# A nanobody against a DUF6514 family protein

Target, a DUF6514 family protein from *Pygmaiobacter massiliensis*: MPLMQGTVVKQQKILSNQKQLEYLLLSCPYLDKQSYSVEVVSEKDGHRQFAIIEQVTCCSEKAYAYFDSLVSAAVRPETLHEMLYELIAQ

Starting nanobody (numbered sequentially along the chain): QVQLQESGGGLVQAGGSLTLSCAVSGLTSSTDAMGWFRQAPGKEREFVAAIRLSDDTTYYTDSVKGRFTISRDNAKNTVFLQMNSLKPEDTAVYYCAAETRVRVPGIRYYTGDEYWGQGTQVTVSS

Predicted structure:
Amino acid sequence: MPLMQGTVVKQQKILSNQKQLEYLLLSCPYLDKQSYSVEVVSEKDGHRQFAIIEQVTCCSEKAYAYFDSLVSAAVRPETLHEMLYELIAQ
Amino acid sequence: QVQLQESGGGLVQAGGSLTLSCAVSGLTSSTDAMGWFRQAPGKEREFVAAIRLSDDTTYYTDSVKGRFTISRDNAKNTVFLQMNSLKPEDTAVYYCAAETRVRVPGIRYYTGDEYWGQGTQVTVSS
Repeated sequence: MPLMQGTVVKQQKILSNQKQLEYLLLSCPYLDKQSYSVEVVSEKDGHRQFAIIEQVTCCSEKAYAYFDSLVSAAVRPETLHEMLYELIAQ
Repeated sequence: QVQLQESGGGLVQAGGSLTLSCAVSGLTSSTDAMGWFRQAPGKEREFVAAIRLSDDTTYYTDSVKGRFTISRDNAKNTVFLQMNSLKPEDTAVYYCAAETRVRVPGIRYYTGDEYWGQGTQVTVSS
């Protein structure tokens, strides 16, 4: 639901192992710049499960790169936390 | 498991009114919000209205603001959408939805689920 603050700046859907995965990159005002958040949604049998990490980075280039890496690896909601922090630590 | 069942849809003339109801079961303390979405043929599902369960704060999409009112009856686990001044462009299948959120302590990480009803048709004739 649109109760989450921010604007969706990138969105991509993929099909992985007969599940629909949806990735959202959100931009929100933070102090005098933008902060980026990532959401991953998995849909199975009409039920949607999601995970969100807020304020991942204020760097646009890093945010888009992280987004692309998560999509490329077909990251699921239950593994988003581990996978994103591994990307950040690089 | 949250279960949602819509009712109250139908055919109405432009300028008319309808009240949609959503019977809700299986709510937990992690249920954060409930709301309504709609989908017209050949279009993406769009947000209509939501209510936050913690404080009853309401949210509306611009095209329905001032015409639609979301409310709930806590005693009966029911969410309502009062639709006034209906227009032909309001014609759609209306879905009731619920969202849970669980925060992971110490970090900015949430998980949750979205649950949807089967939908109820609203048709507004000119």

All structures and changes in binding described here were computed, not measured.

## CDR1 and the CDR3 strand

The first candidate, A33F/G112D, greatly reduced predicted binding. In the starting design, which served as the template, CDR1 residue A33 rested on target L3, and G112 in CDR3 made a backbone hydrogen bond with target F50. The candidate had no reliable docked structure. Both swaps added bulk, so either could have been responsible.

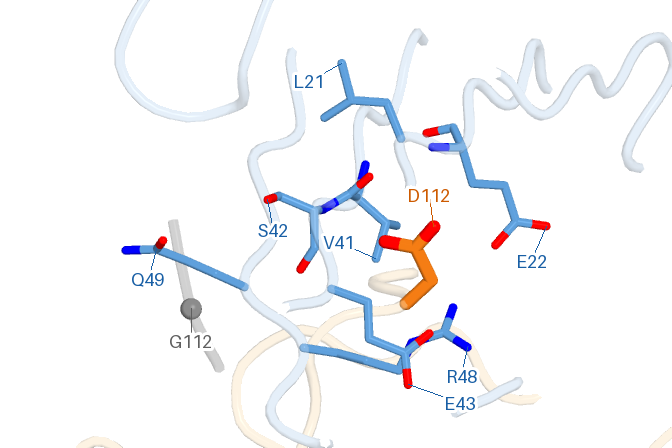
G112D laid onto the template's pose near target V41, R48 and Q49, with the old side chain gray, the new one orange and target residues blue. Throughout, dashed lines are the polar contacts of just the one model drawn; the text counts only contacts that most of the models share.

G35P, in CDR1, was predicted to be strongly deleterious. G35 had only grazed target M1, yet no convincing complex formed with proline. Because proline restricts the backbone and lacks an amide hydrogen, it may have disturbed the nanobody's own fold.

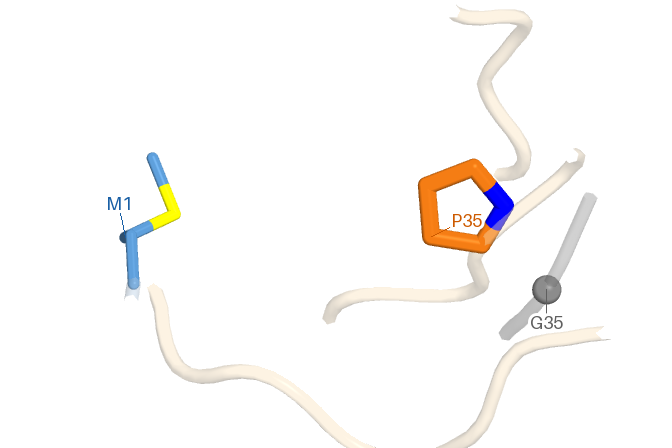
G35P beside target M1.

With D113T in CDR3, predicted binding was essentially unchanged. Threonine gave up the aspartate's hydrogen bond to target H47 and only brushed target R48, Q49 and F50, suggesting that the bond contributed little. The template was retained.

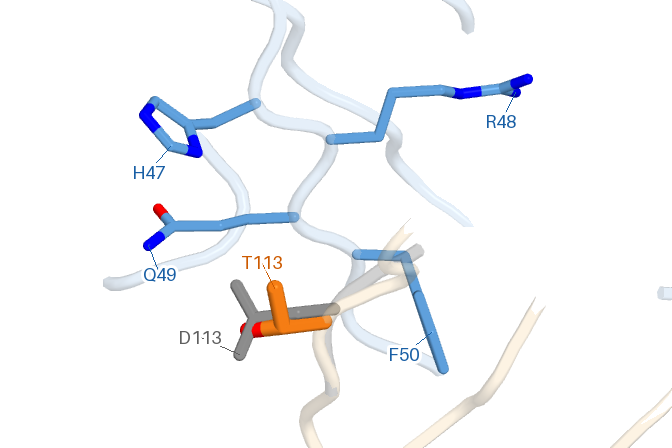
D113T with target H47, R48, Q49 and F50.

Predicted affinity decreased sharply for G112L/Y115N, which could not be placed confidently on the target. Leucine added bulk where the binder's backbone met target F50, while asparagine removed the CDR3 ring that had lain against target H47. Their effects could not be separated.

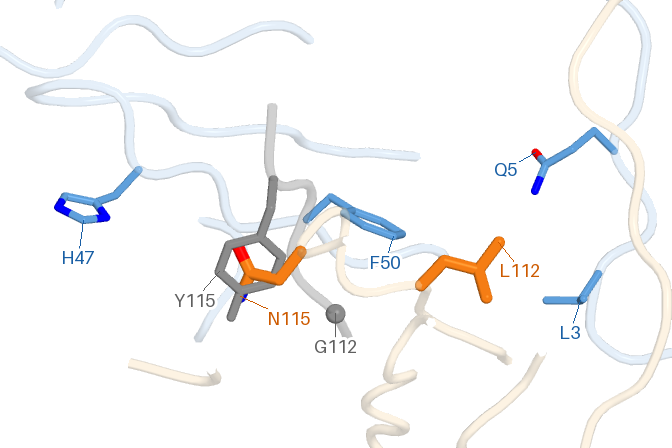
G112L/Y115N with target L3, Q5, H47 and F50.

## The CDR3 strand and neighboring loops

R108G was predicted to be neutral. The arginine had packed against target E54 and Q55 and hydrogen-bonded to Q55. Glycine kept only the backbone hydrogen bond with target E54, while binder E99 gained a bond to the backbone of target M1. The long side chain appeared dispensable.

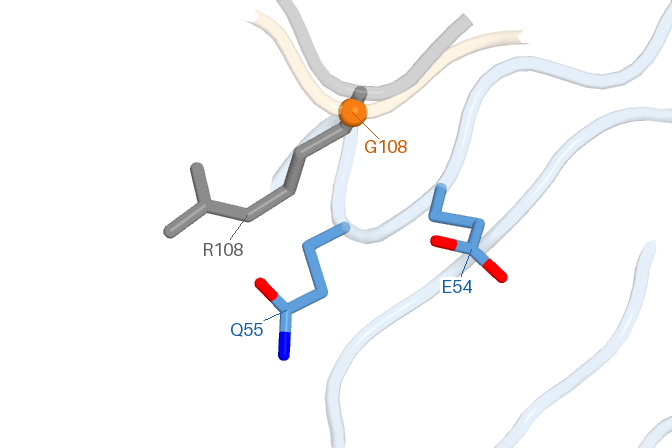
R108G beside target E54 and Q55.

Two CDR3 swaps, R101F/E114H, lowered predicted affinity substantially. R101 had lightly touched target M4, F50 and I52, and E114 had formed both a salt bridge and a backbone hydrogen bond with target R48. No dependable pose remained to show which swap was at fault.

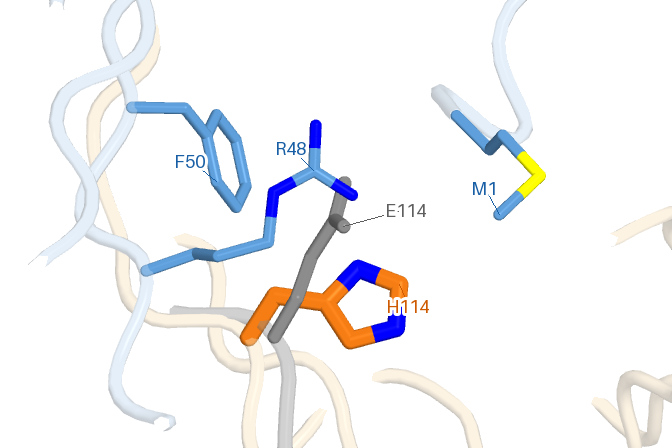
E114H with target M1, R48 and F50.

For A50V/G112D, predicted binding was much reduced, and the docking was uncertain. A50 in CDR2 had sat at the fringe of target M1 and L3. Valine might have crowded them, but aspartate at binder position 112, opposite target F50, was also suspect because it had appeared in an earlier large loss.

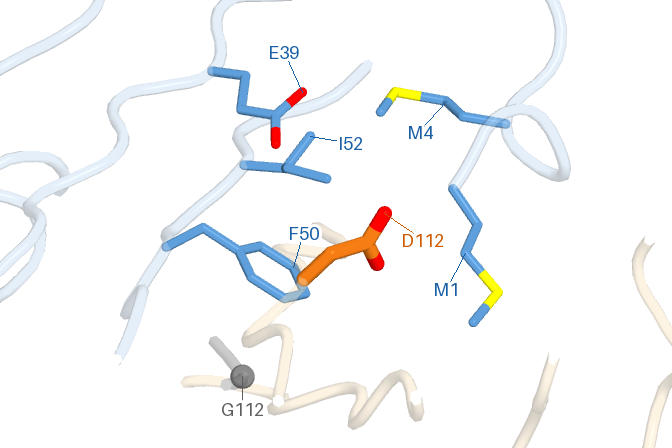
G112D laid onto the template's pose near target E39, F50 and I52.

R108L/G112A was also predicted to be highly deleterious and gave no trustworthy complex. Both positions had made backbone hydrogen bonds, to target E54 and F50 respectively. Since R108 had already proved replaceable, the likelier explanation was that even a methyl group fitted poorly at 112.

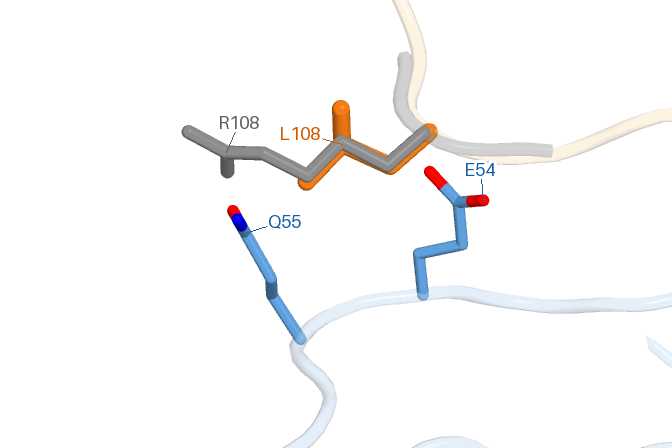
R108L beside target E54 and Q55.

R108M/E114L left predicted affinity about where it was. M108 still packed against target E54 and Q55, while L114 traded the salt bridge with target R48 for contact with target M1. Both backbone hydrogen bonds survived, so neither charge seemed essential.

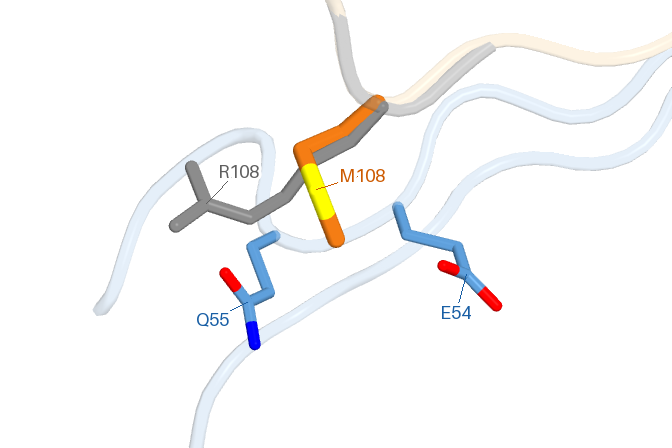
R108M beside target E54 and Q55.

Predicted binding held steady with A33S/R108P. Serine loosened the contact with target L3, and binder framework residue F47 shifted from target P2 to L3. Proline kept the backbone hydrogen bond with target E54, presumably through its carbonyl. The starting design remained the template.

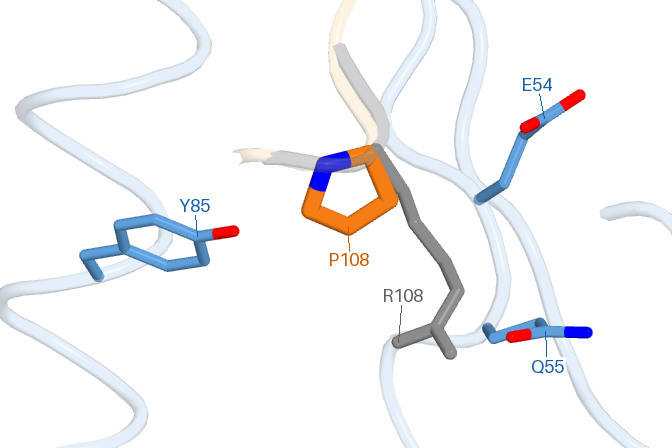
R108P with target E54, Q55 and Y85.

## The middle of the strand and the target's N-terminus

Y110V, in CDR3, improved predicted binding and became the template. Tyrosine had packed against target I52 and E54 and hydrogen-bonded to E54, whereas valine kept only the backbone bond with target I52. Elsewhere, binder R101 settled onto target F50, and binder E99 bonded to the backbone of target M1. Valine's β-branched side chain favors an extended backbone, which may have steadied the pairing of CDR3 with the target's strand.

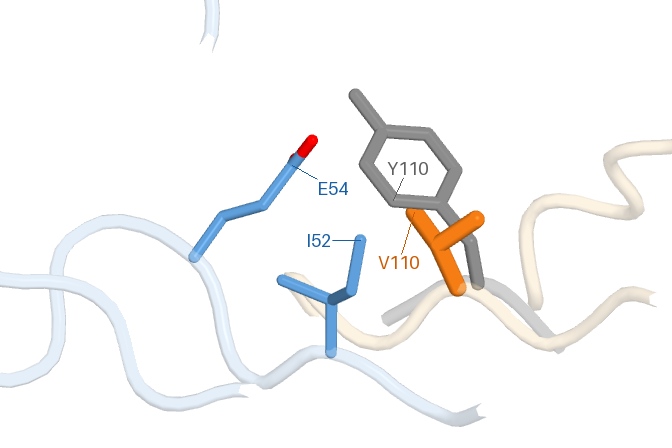
Y110V beside target I52 and E54.

At the same position, V110R caused a large decrease in predicted affinity. Although target E54 offered a possible salt bridge, the model could no longer dock the nanobody with confidence. A flexible, charged residue may have supported the backbone pairing with target I52 less well than either valine or tyrosine.

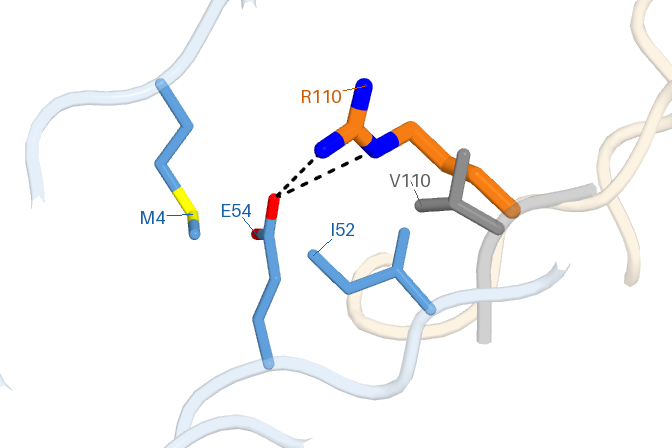
V110R with target M4, I52 and E54.

A33L/Y59W was predicted to be deleterious. A33 and CDR2 residue Y59 had both packed against target L3. Leucine found no stable partner, tryptophan met target M4 instead, and the binder lost contacts with target M1 and P2. The added bulk may have displaced the target's N-terminus.

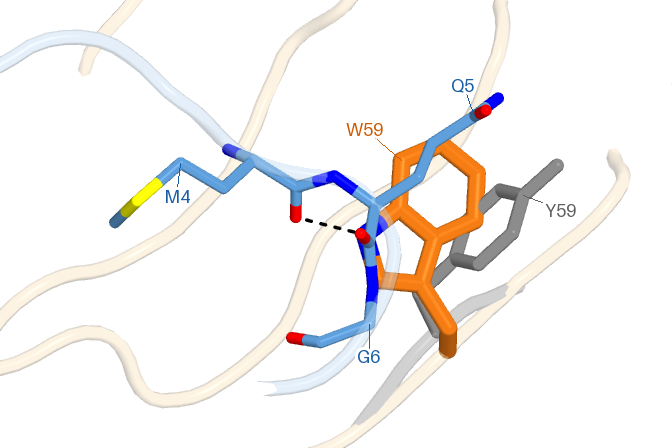
Y59W near target M4, Q5 and G6, with the old binder laid onto the new pose.

## The flanks of the CDR3 strand

Predicted affinity increased with Y109L/E114Q, and both swaps entered the template. Y109 had touched target A51 and H81 and hydrogen-bonded to the backbone of target P77. Leucine instead packed between target I53 and the helix residue H81, a plausible site for a compact hydrophobic group. Q114 exchanged the salt bridge with target R48 for a hydrogen bond to the backbone of target M1, and binder framework residues F37 and F47 picked up target L3. The gain could not be assigned to either swap alone.

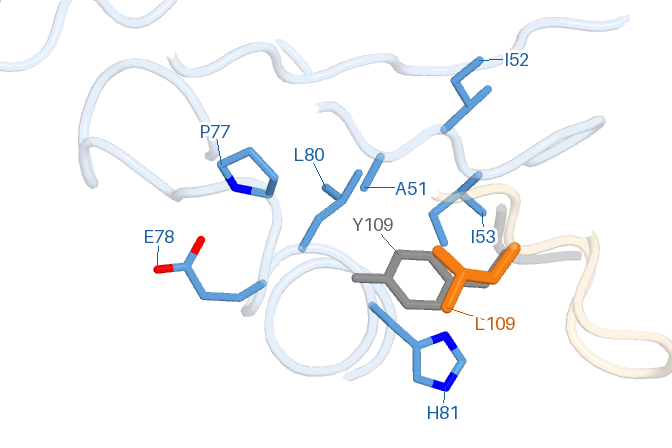
Y109L among target A51, I53, P77 and H81.

I107L/Q114M made no real difference to predicted binding and was not kept. Leucine packed against target H81, as isoleucine had in that CDR3 position. Methionine lost the glutamine's hydrogen bond but packed against target M1 and R48, perhaps an even trade.

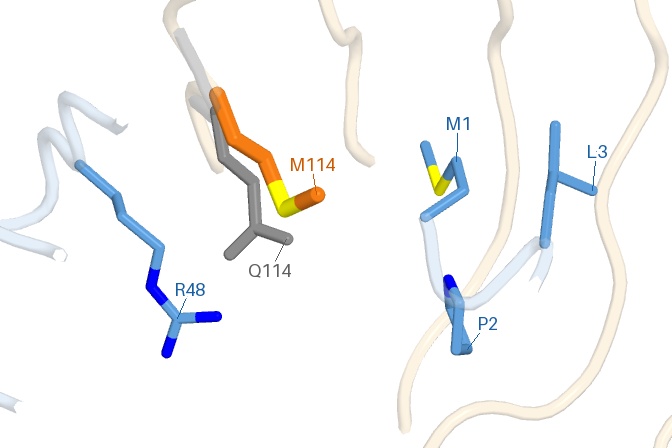
Q114M with target M1, P2, L3 and R48.

Predicted binding was reduced by Q114F. The ring lay against target M1 and R48 but could not hydrogen-bond to M1, and target L3 lost contacts with binder F37 and E99. Methionine had also given up the bond to M1, so the rigid, wholly nonpolar ring may simply have fitted less well.

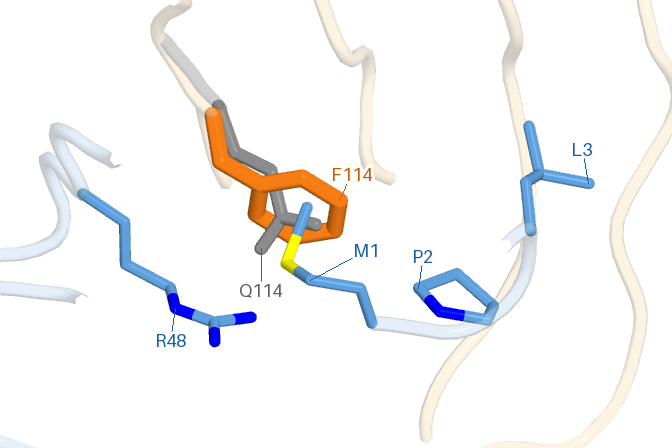
Q114F with target M1, P2, L3 and R48.

D113E was predicted to have little effect and was set aside. Glutamate preserved the hydrogen bond and packing with target H47 and also reached target Q49. As with threonine, altering the contacts here seemed to matter little.

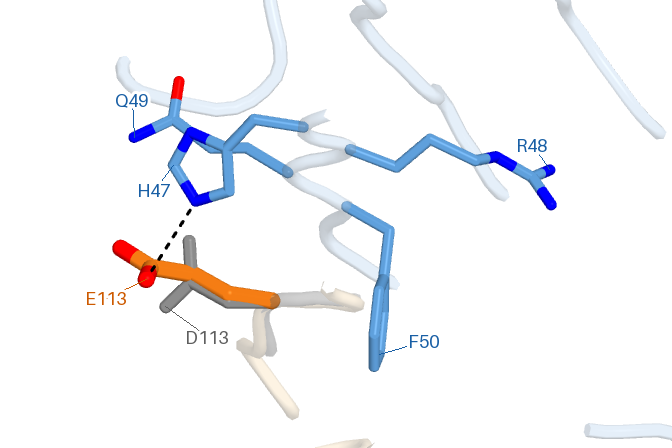
D113E with target H47, R48, Q49 and F50.

T111V/Q114Y was predicted to be beneficial and became the template. Threonine had only skimmed target F50 and A51, whereas the similarly shaped but nonpolar valine packed against A51. Y114 gave up the bond to target M1 but kept the backbone bond with target R48, packed against target P2, V41, R48 and F50, and hydrogen-bonded to target E39. Its hydroxyl may have anchored the ring in a way phenylalanine could not, although V111 could also account for the gain.

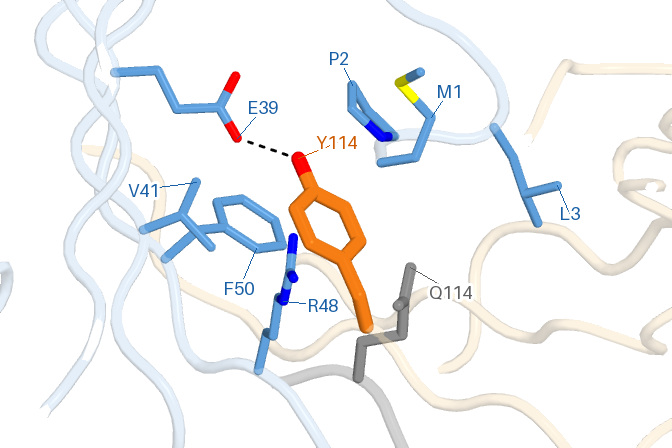
Q114Y among target P2, E39, V41, R48 and F50.

G112Y decreased predicted affinity drastically, leaving no credible pose. As a lone swap, it implicated position 112 directly. The close backbone pairing with target F50 probably left no room for a side chain, or required a conformation that favors glycine.

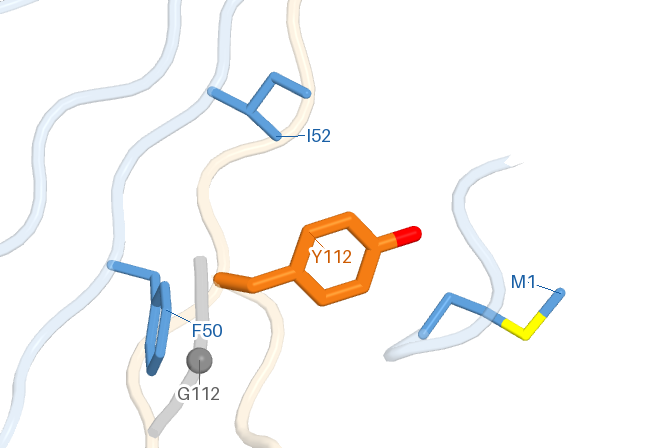
G112Y with target M1, F50 and I52.

## The whole interface

The best design carried Y109L/Y110V/T111V/E114Y. Its predicted binding was greatly improved over the start, and its interface was modelled with moderate confidence.

Final nanobody: QVQLQESGGGLVQAGGSLTLSCAVSGLTSSTDAMGWFRQAPGKEREFVAAIRLSDDTTYYTDSVKGRFTISRDNAKNTVFLQMNSLKPEDTAVYYCAAETRVRVPGIRLVVGDYYWGQGTQVTVSS

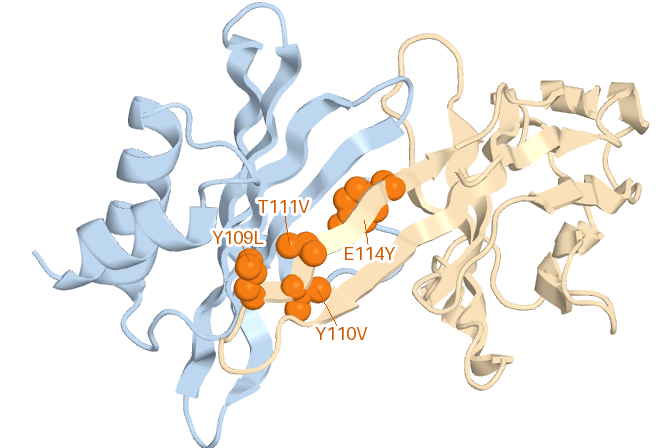
The final complex, with the target pale blue, the binder pale orange and the side chains that differ from the start as orange spheres.

The predictions favored a CDR3 that lay along the target as an extra strand, with binder positions 108, 110, 112 and 114 making backbone hydrogen bonds to target E54, I52, F50 and R48, respectively. Along it, they favored glycine at 112 and valine at 110. The best design also had leucine at 109 against target I53 and H81, valine at 111 against target A51, and tyrosine at 114 reaching target E39, though each of these arrived with a second swap.

Around that strand, aliphatic residues at binder position 107 covered target H81, and binder Y115 and W116 lay against target H47. Binder A33, F37, F47 and A50 cradled target L3. Positions 108 and 113 tolerated varied side chains, and the salt bridge to target R48 was expendable.

The predictions argued against proline at binder position 35, arginine at 110, phenylalanine at 114, and enlarging 33 and 59 together. Above all, they argued against replacing G112, since every candidate that did so lost its modelled pose.